# Shaping an antibody Fv against a bacterial glyoxalase-family protein

A glutamine sits on a helix of the target, where loops from both antibody chains meet. The target is a bacterial glyoxalase/bleomycin resistance protein/dioxygenase, possibly a single domain of it. All structures and binding outcomes here are computed predictions, not measurements.

Target sequence: MKIEHFACQVADADAVASWYSQHLGFTVKRSGEAGYPMHFLLDQSGEVMIEFYTNPSIETPVYSAMNPLVFHIAFVCDDPETTTTRLCAAGAALVSGPDETAAGDKLAMLRDPWGLAIQLCQRATPML

Starting Fv: VH: QVQLQESGPGLVKPSETLSLTCTVSGFSVKSYSLHWVRQAPGKGLEWLGVIFTGGRTDYNTPFTSRLTISVDTSKNQFSLKLSSVTAADTAVYYCARQDGDYFDHWGQGTLVTVSS VL: EIVLTQSPDFQSVTPKEKVTITCRASQSVSSNLHWYQQKPDQSPKLLIKHATTLESGIPSRFSGSGSGTDFTLTINSLEAEDAATYYCQQAFELPFTFGQGTKLEIK

The two are predicted to dock like this:
Amino acid sequence: MKIEHFACQVADADAVASWYSQHLGFTVKRSGEAGYPMHFLLDQSGEVMIEFYTNPSIETPVYSAMNPLVFHIAFVCDDPETTTTRLCAAGAALVSGPDETAAGDKLAMLRDPWGLAIQLCQRATPML
Amino acid sequence: QVQLQESGPGLVKPSETLSLTCTVSGFSVKSYSLHWVRQAPGKGLEWLGVIFTGGRTDYNTPFTSRLTISVDTSKNQFSLKLSSVTAADTAVYYCARQDGDYFDHWGQGTLVTVSS
Amino acid sequence: EIVLTQSPDFQSVTPKEKVTITCRASQSVSSNLHWYQQKPDQSPKLLIKHATTLESGIPSRFSGSGSGTDFTLTINSLEAEDAATYYCQQAFELPFTFGQGTKLEIK
């Protein structure tokens, strides 16, 4: 089994797709029909997708109220310090870090402009 | 400094395979999504396809059966093969690097002529 | 596939004039639209990213505006070196597509 995608209900799927495309280098592979905002976004690897949709029948979570340890998406990152600065200038908010762990990993936790927790990971030894 | 440079034969016979290599310096081919774009003489730019950092590819619809993009990480190169070429494939071929969602660096381009 | 239509295809312009080039998308691309300049016998060069953001090192006489489906590139006081072909490109959805180009000549 491989992960094909995760899916997230968001308040504005069009704006979310645009932000991840512009700032994280994601690419929309397929979109929903008119009247149902939905986008499948390929990450930079082209191997995993995130699906963002705005389904009017489903309540949108208050992601900013969720502890980041309940749910977050973690990305491989070459330079967490520079990337944190750039993403915060683009509307993200810093939650913690960048900090070095005992294992030598450099980690930063942020929230995207909609409050979704995202983590930047620079591992001492790459795990993927 | 970031550089991309296309190389390969400038003349290809009809029905044969067009093969080009993009040699890059100042960055690793493993770290960026990499693209091929072409421009027929006197015409506009046409996006051909991408190879993502994980090695997966996505090709423009007219080329899905004829195009192969691949990477050689040991040589810091990526390549294009276009099979069964015709005169319509005569163009300047560019390689380009994607940063964010835009092409921040382009190769100089190489003209490939398809002729008997 | 998202079709980008530029207007005009060609314009002969006098130095110091203001030039406006439009790009219309067949469906919304949000602000994921970029402008490139291509001088004769050269590769394209990024001018404006994300519809409005000027790339580093590009003269301030260039500006971009718009979002969704309607976009504009403006050159406020044309210089002789601006003779080139200009392309819009959407990067919202695969396949990436370009406008057909707008050629500017000095006259």
């Amino acid at each position: 089994m491989k992960i094909e995608h995760f899916a997230c209900q968001v308040a504005d799927a069009d704006a979310v797709a645009s932000w991840y495309s512009q700032h994280l280098g994601f690419t929309v592979k397929r979109s929903g029909e008119a009247g149902y905002p939905m986008h499948f976004l390929l990450d930079q690897s082209g191997e995993v997708m995130i699906e963002f949709y705005t389904n009017p029948s489903i309540e949108t979570p208050v992601y900013s109220a969720m502890n980041p340890l309940v749910f977050h998406i973690a990305f491989v990152c070459d330079d967490p310090e520079t990337t944190t600065t750039r993403l915060c200038a683009a509307g993200a908010a810093l939650v913690s870090g960048p900090d070095e762990t005992a294992a030598g990993d450099k980690l930063a936790m942020l929230r995207d402009p909609w409050g979704l927790a995202i983590q930047l990971c620079q591992r001492a030894t790459p795990m993927l | 400094q970031v550089q991309l440079q296309e190389s390969g034969p400038g003349l290809v016979k009809p029905s044969e395979t067009l093969s080009l290599t993009c040699t890059v310096s100042g960055f690793s081919v493993k770290s960026y999504s990499l693209h091929w774009v072409r421009q027929a003489p006197g015409k506009g730019l046409e996006w051909l396809g991408v190879i993502f950092t994980g090695g997966r590819t996505d090709y423009n619809t007219p080329f899905t059966s004829r195009l192969t993009i691949s990477v050689d990480t040991s040589k810091n190169q990526f390549s294009l093969k276009l099979s069964s070429v015709t005169a319509a494939d005569t163009a300047v071929y560019y390689c380009a690097r994607q940063d964010g969602d835009y092409f921040d660096h382009w190769g100089q381009g190489t003209l490939v002529t398809v002729s008997s | 596939e998202i079709v980008l239509t530029q207007s005009p295809d060609f314009q002969s312009v006098t130095p110091k004039e203001k030039v406006t080039i439009t790009c219309r998308a067949s469906q919304s691309v949000s602000s994921n639209l970029h402008w490139y300049q291509q001088k004769p016998d050269q590769s394209p060069k990024l001018l404006i990213k994300h519809a409005t953001t000027l790339e580093s090192g590009i003269p301030s006489r260039f500006s971009g505006s718009g979002s969704g489906t309607d976009f504009t590139l403006t050159i406020n006081s044309l210089e002789a070196e601006d003779a080139a072909t200009y392309y819009c490109q959407q990067a919202f959805e695969l396949p990436f597509t370009f406008g057909q180009g707008t050629k500017l000549e000095i006259k």

Numbering runs sequentially along each chain. Antibody residues are labelled heavy or light, and all others belong to the target. Each design is made from, and compared with, the best so far, called the template.

## Heavy D101N and light F92H

Q: Should I worry about what heavy D101N and light F92H do to binding?

A: Yes, binding is predicted to worsen greatly. In the template, heavy D101 in CDR-H3 rests against target S21 and Q22. Light F92 in CDR-L3 packs against A17, S18, V28 and H39, and its backbone hydrogen-bonds to that of V28. The mutant cannot be placed reliably on the target, so neither the lost charge nor the more polar ring can be singled out.

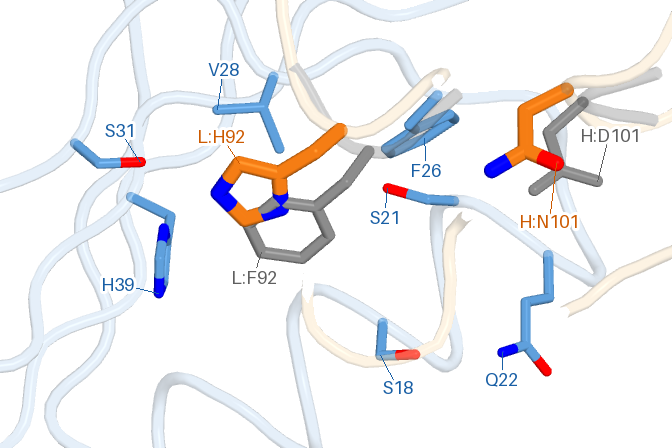
Light F92H and heavy D101N near target S21, Q22, V28 and H39, with old side chains gray, new ones orange and target residues blue. Dashes in these pictures mark polar contacts in a single prediction; the discussion ignores those that don't recur across predictions.

## Heavy G54V and heavy D101N

Q: What is the expected outcome of heavy G54V with heavy D101N?

A: Much weaker binding is expected. Heavy G54 in CDR-H2 normally pairs its backbone with target S45. Valine may distort that loop, but the modelled complex is uncertain and heavy D101N could equally be responsible.

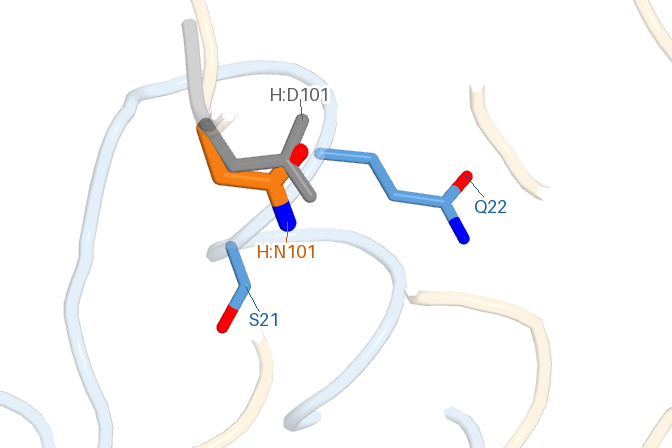
Heavy D101N beside target S21 and Q22.

## Heavy G55P and heavy G100Y

Q: How do heavy G55P and heavy G100Y affect binding strength?

A: Predicted binding strength decreases. Heavy G100 in CDR-H3 only grazes target S21, Q22 and G25, whereas tyrosine lies against Q22, H23 and R86 and hydrogen-bonds to R86. In CDR-H2, proline loses glycine's faint contact with S45. Its rigid backbone may cost more than tyrosine adds, though the pair leaves this unresolved.

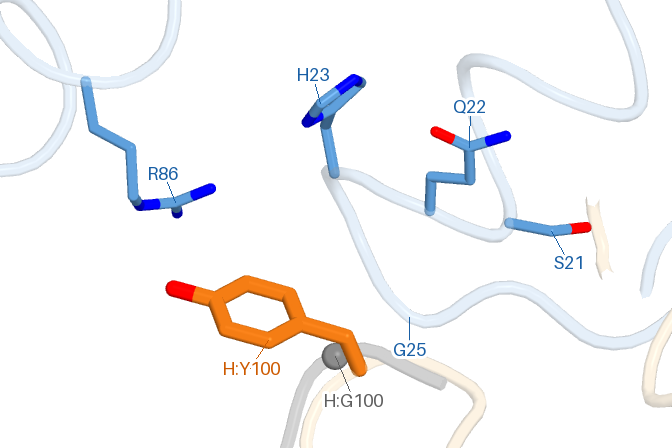
Heavy G100Y with target Q22, H23 and R86.

## Light N32T

Q: Is binding diminished in the light N32T design?

A: Yes, it is predicted to be diminished. Light N32 in CDR-L1 hydrogen-bonds to target S18, while threonine merely brushes S18 and Q22. Light F92 also loses its packing against A17 and S18. The shorter, branched side chain probably cannot reach the helix as asparagine does.

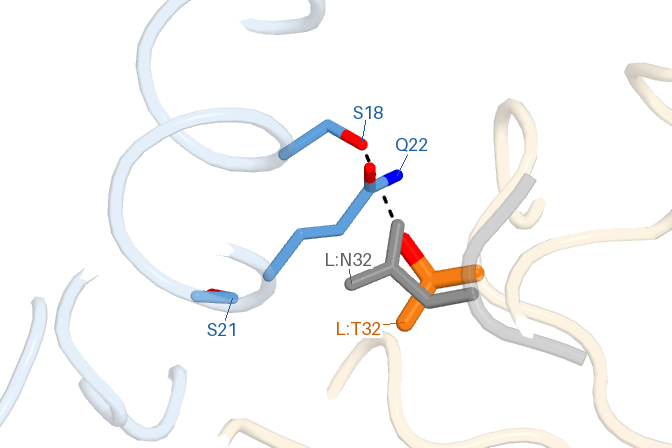
Light N32T beside target S18, S21 and Q22.

## Light F92I

Q: Should I worry about light F92I?

A: Yes, modelled binding worsens. Isoleucine keeps the packing and backbone hydrogen bond with target V28 but gives up A17, S18 and H39. Light N32 gains a bond to the S18 backbone, yet heavy F52, heavy T53 and light E93 all lose contacts. Hydrophobicity alone seems insufficient without the ring's broad surface.

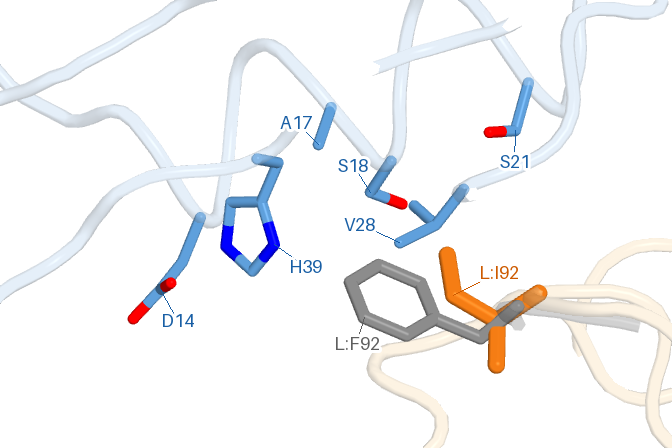
Light F92I among target A17, S18, V28 and H39.

## Heavy T53S and heavy D101L

Q: What should we expect from heavy T53S with heavy D101L?

A: Predicted binding falls sharply. Heavy T53 in CDR-H2 ordinarily packs against target Q44 and hydrogen-bonds to its backbone, while heavy D101 meets S21 and Q22. Serine removes a methyl group and leucine replaces a charge with hydrocarbon, but no dependable complex emerges to show which matters.

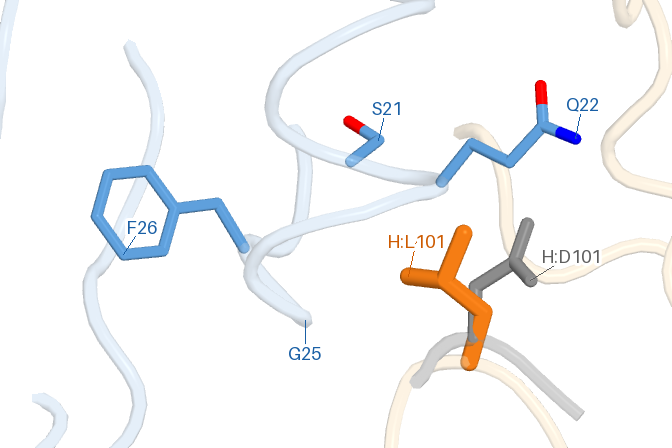
Heavy D101L near target S21, Q22, G25 and F26.

## Heavy Y32S and light F92N

Q: What is the impact of heavy Y32S and light F92N on binding strength?

A: Computed binding strength decreases. Heavy position 32 in CDR-H1 only skims target Q44 with either side chain. Light N92 loses phenylalanine's packing and backbone bond, retaining just a trace of contact with V28. Light E93 also loses its bond to target S31, and heavy R56 approaches the similarly charged K29. Removing the ring is the likelier cause, although it is not isolated here.

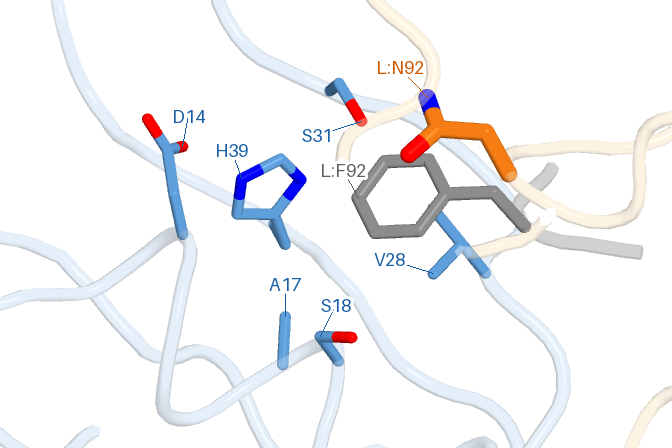
Light F92N with target A17, S18, V28 and H39.

## Heavy G55L and light H50Y

Q: Do heavy G55L and light H50Y diminish binding?

A: Yes, the predicted loss is large. In the template, heavy G55 lightly touches target S45, and light H50 in CDR-L2 rests on Q22. Both replacements add bulk and might crowd the interface, but the mutant's placement is too uncertain to tell.

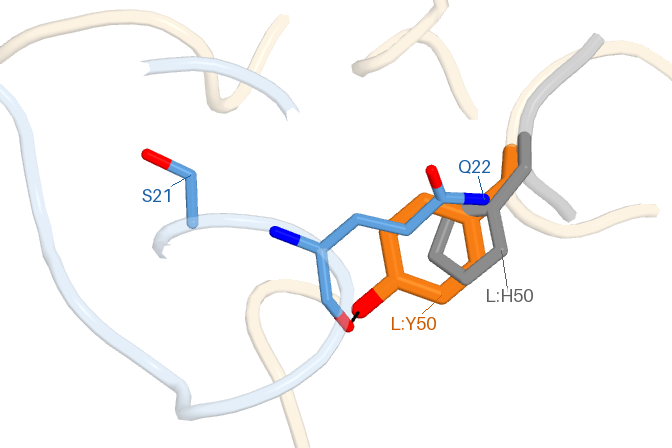
Light H50Y beside target S21 and Q22.

## Heavy R56S and light L94Q

Q: Are heavy R56S and light L94Q cause for concern?

A: Yes, binding is expected to worsen. Serine in CDR-H2 keeps arginine's hydrogen bond to the target G46 backbone and removes a positive charge near K2, but loses packing against G46 and E47. In CDR-L3, glutamine still lies against T27 but lacks leucine's backbone bond with V28. Light F92 also leaves A17. Looser pairing with the target strand may contribute to the decline.

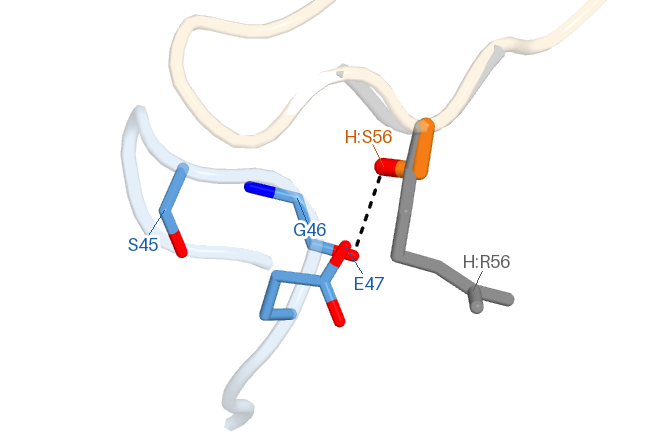
Heavy R56S near target S45, G46 and E47.

## Heavy Q98R

Q: What is the expected outcome of heavy Q98R?

A: Improved binding is expected, and this design becomes the template. Heavy Q98 in CDR-H3 scarcely reaches target G25 and T27. Arginine hydrogen-bonds to the G25 backbone and to T27, suggesting that its longer side chain brings donors within range of these oxygens.

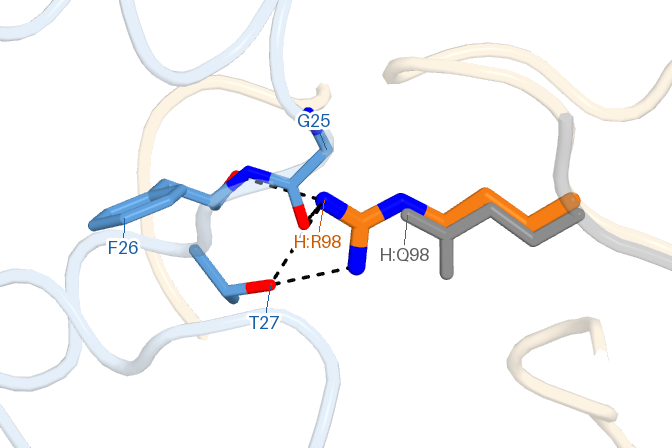
Heavy Q98R with target G25, F26 and T27.

## Heavy G100L and light S30L

Q: How do heavy G100L and light S30L affect binding strength?

A: Predicted binding strength increases, and both mutations join heavy Q98R in the template. Where glycine made little contact, heavy L100 settles against target Q22, H23, L24, G25 and R86. In CDR-L1, light L30 trades serine's hydrogen bond to S18 for packing against D14 and S18. Light N32 gains packing and a hydrogen bond with Q22, while light F92 loses A17. Covering more helical surface plausibly helps, but neither leucine can take sole credit.

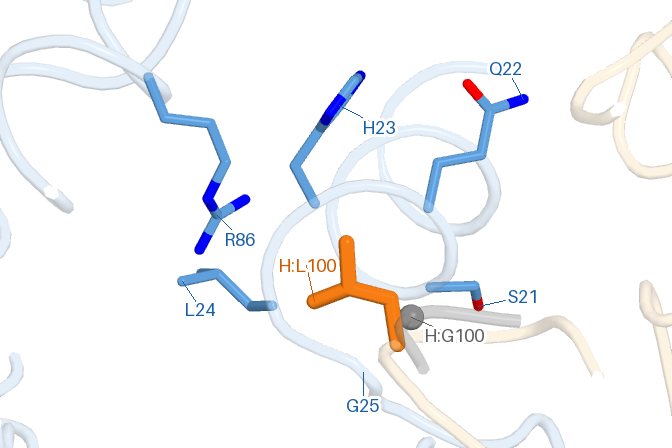
Heavy G100L among target Q22, H23, L24, G25 and R86.

## Heavy G55Q and light N32Y

Q: Is binding diminished with heavy G55Q and light N32Y?

A: Yes, modelled binding is greatly diminished. Heavy position 55 still only brushes target S45. Light N32 packs against and hydrogen-bonds to S18 and Q22. Tyrosine abandons Q22, packs against S18 and S21, and bonds to S21 and the A17 and S18 backbones. Meanwhile, light L30 loses S18 and heavy S31 loses its backbone bond to Q44. The larger ring may make its contacts at the expense of the overall fit, though heavy G55Q could contribute.

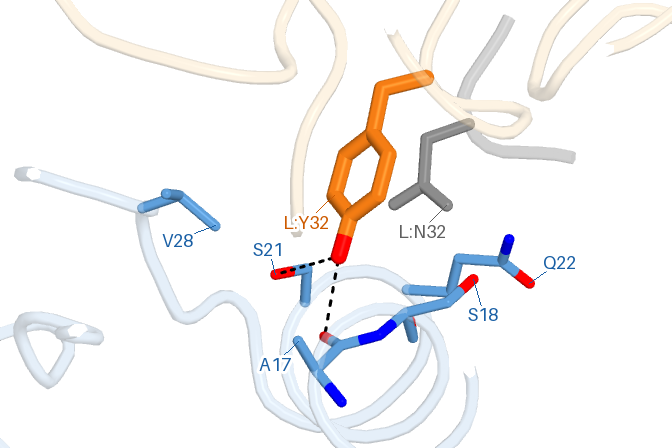
Light N32Y beside target A17, S18, S21 and Q22.

## Heavy R56S and light F96W

Q: Should I worry about heavy R56S with light F96W?

A: No, binding is predicted to improve, and both mutations enter the template. Heavy R56 here packs against target G46 and E47, close to positively charged K2. Serine gives up the packing and the charge, and hydrogen-bonds to the G46 backbone. In CDR-L3, light F96 touches T27, but tryptophan has no consistent target contact. Reduced repulsion may help, yet the same serine accompanied a predicted loss with light L94Q, and the contacts do not explain what tryptophan contributes.

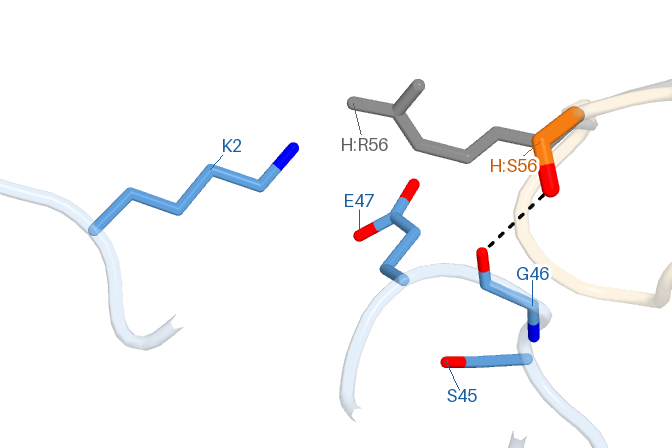
Heavy R56S with target K2, S45, G46 and E47.

## Heavy F52P and heavy G55S

Q: What should we expect from heavy F52P with heavy G55S?

A: Weaker binding is expected, so the template stands. Heavy F52 in CDR-H2 spans target T27, L42, S45 and G46, whereas proline reaches only S45 and G46. Heavy S55 keeps glycine's faint contact with S45 and also grazes E47. Heavy S56 and heavy R98 lose their bonds to the G46 and F26 backbones, respectively. Both lost aromatic packing and altered loop shape may matter.

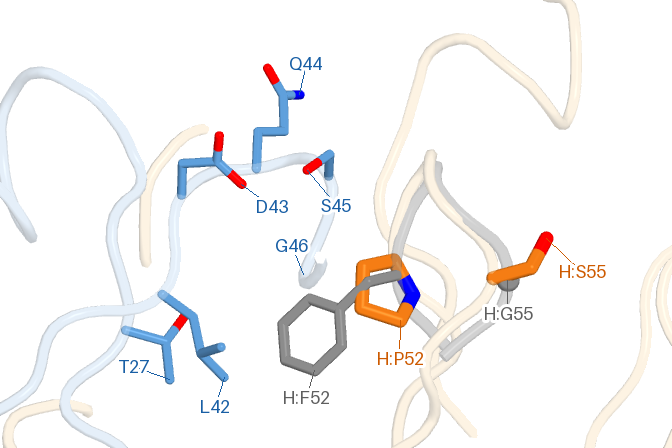
Heavy F52P and heavy G55S near target T27, L42, S45 and G46.

## The resulting Fv

The best design carries heavy R56S, heavy Q98R, heavy G100L, light S30L and light F96W. It is predicted to bind far better than the start, with a confidently modelled interface.

Final Fv: VH: QVQLQESGPGLVKPSETLSLTCTVSGFSVKSYSLHWVRQAPGKGLEWLGVIFTGGSTDYNTPFTSRLTISVDTSKNQFSLKLSSVTAADTAVYYCARRDLDYFDHWGQGTLVTVSS VL: EIVLTQSPDFQSVTPKEKVTITCRASQSVLSNLHWYQQKPDQSPKLLIKHATTLESGIPSRFSGSGSGTDFTLTINSLEAEDAATYYCQQAFELPWTFGQGTKLEIK

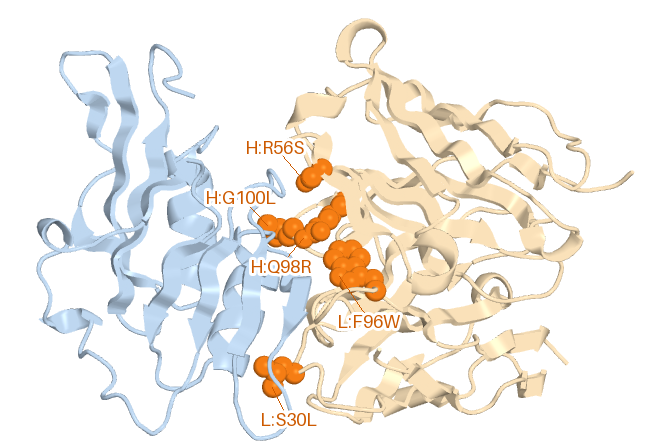
The whole final complex, with the target pale blue, the antibody pale orange and side chains that differ from the start as orange spheres.

## What this target wants from a binder

Around target G25 to T27, the predictions favor a long hydrogen-bond donor, arginine, at heavy 98, the only gain traced to a single mutation. Along the helix, they favor leucines at heavy 100 and light 30 as a pair, with compact, polar light N32 bridging S18 and Q22.

On the strands, they favor aromatic light F92 against H39, and the best model retains backbone pairing between light L94 and V28 and a salt bridge from heavy D58 to K29. The Q44 to G46 loop meets aromatic heavy F52, the backbones of heavy T53 and heavy G54, and small, neutral heavy S56, which is favored alongside light W96.

The predictions discourage threonine at light 32 and replacing phenylalanine at light 92. Every design altering heavy G55 or heavy D101 also fares worse, as do those containing heavy F52P, light N32Y or light H50Y, but these cautions rest on paired mutations.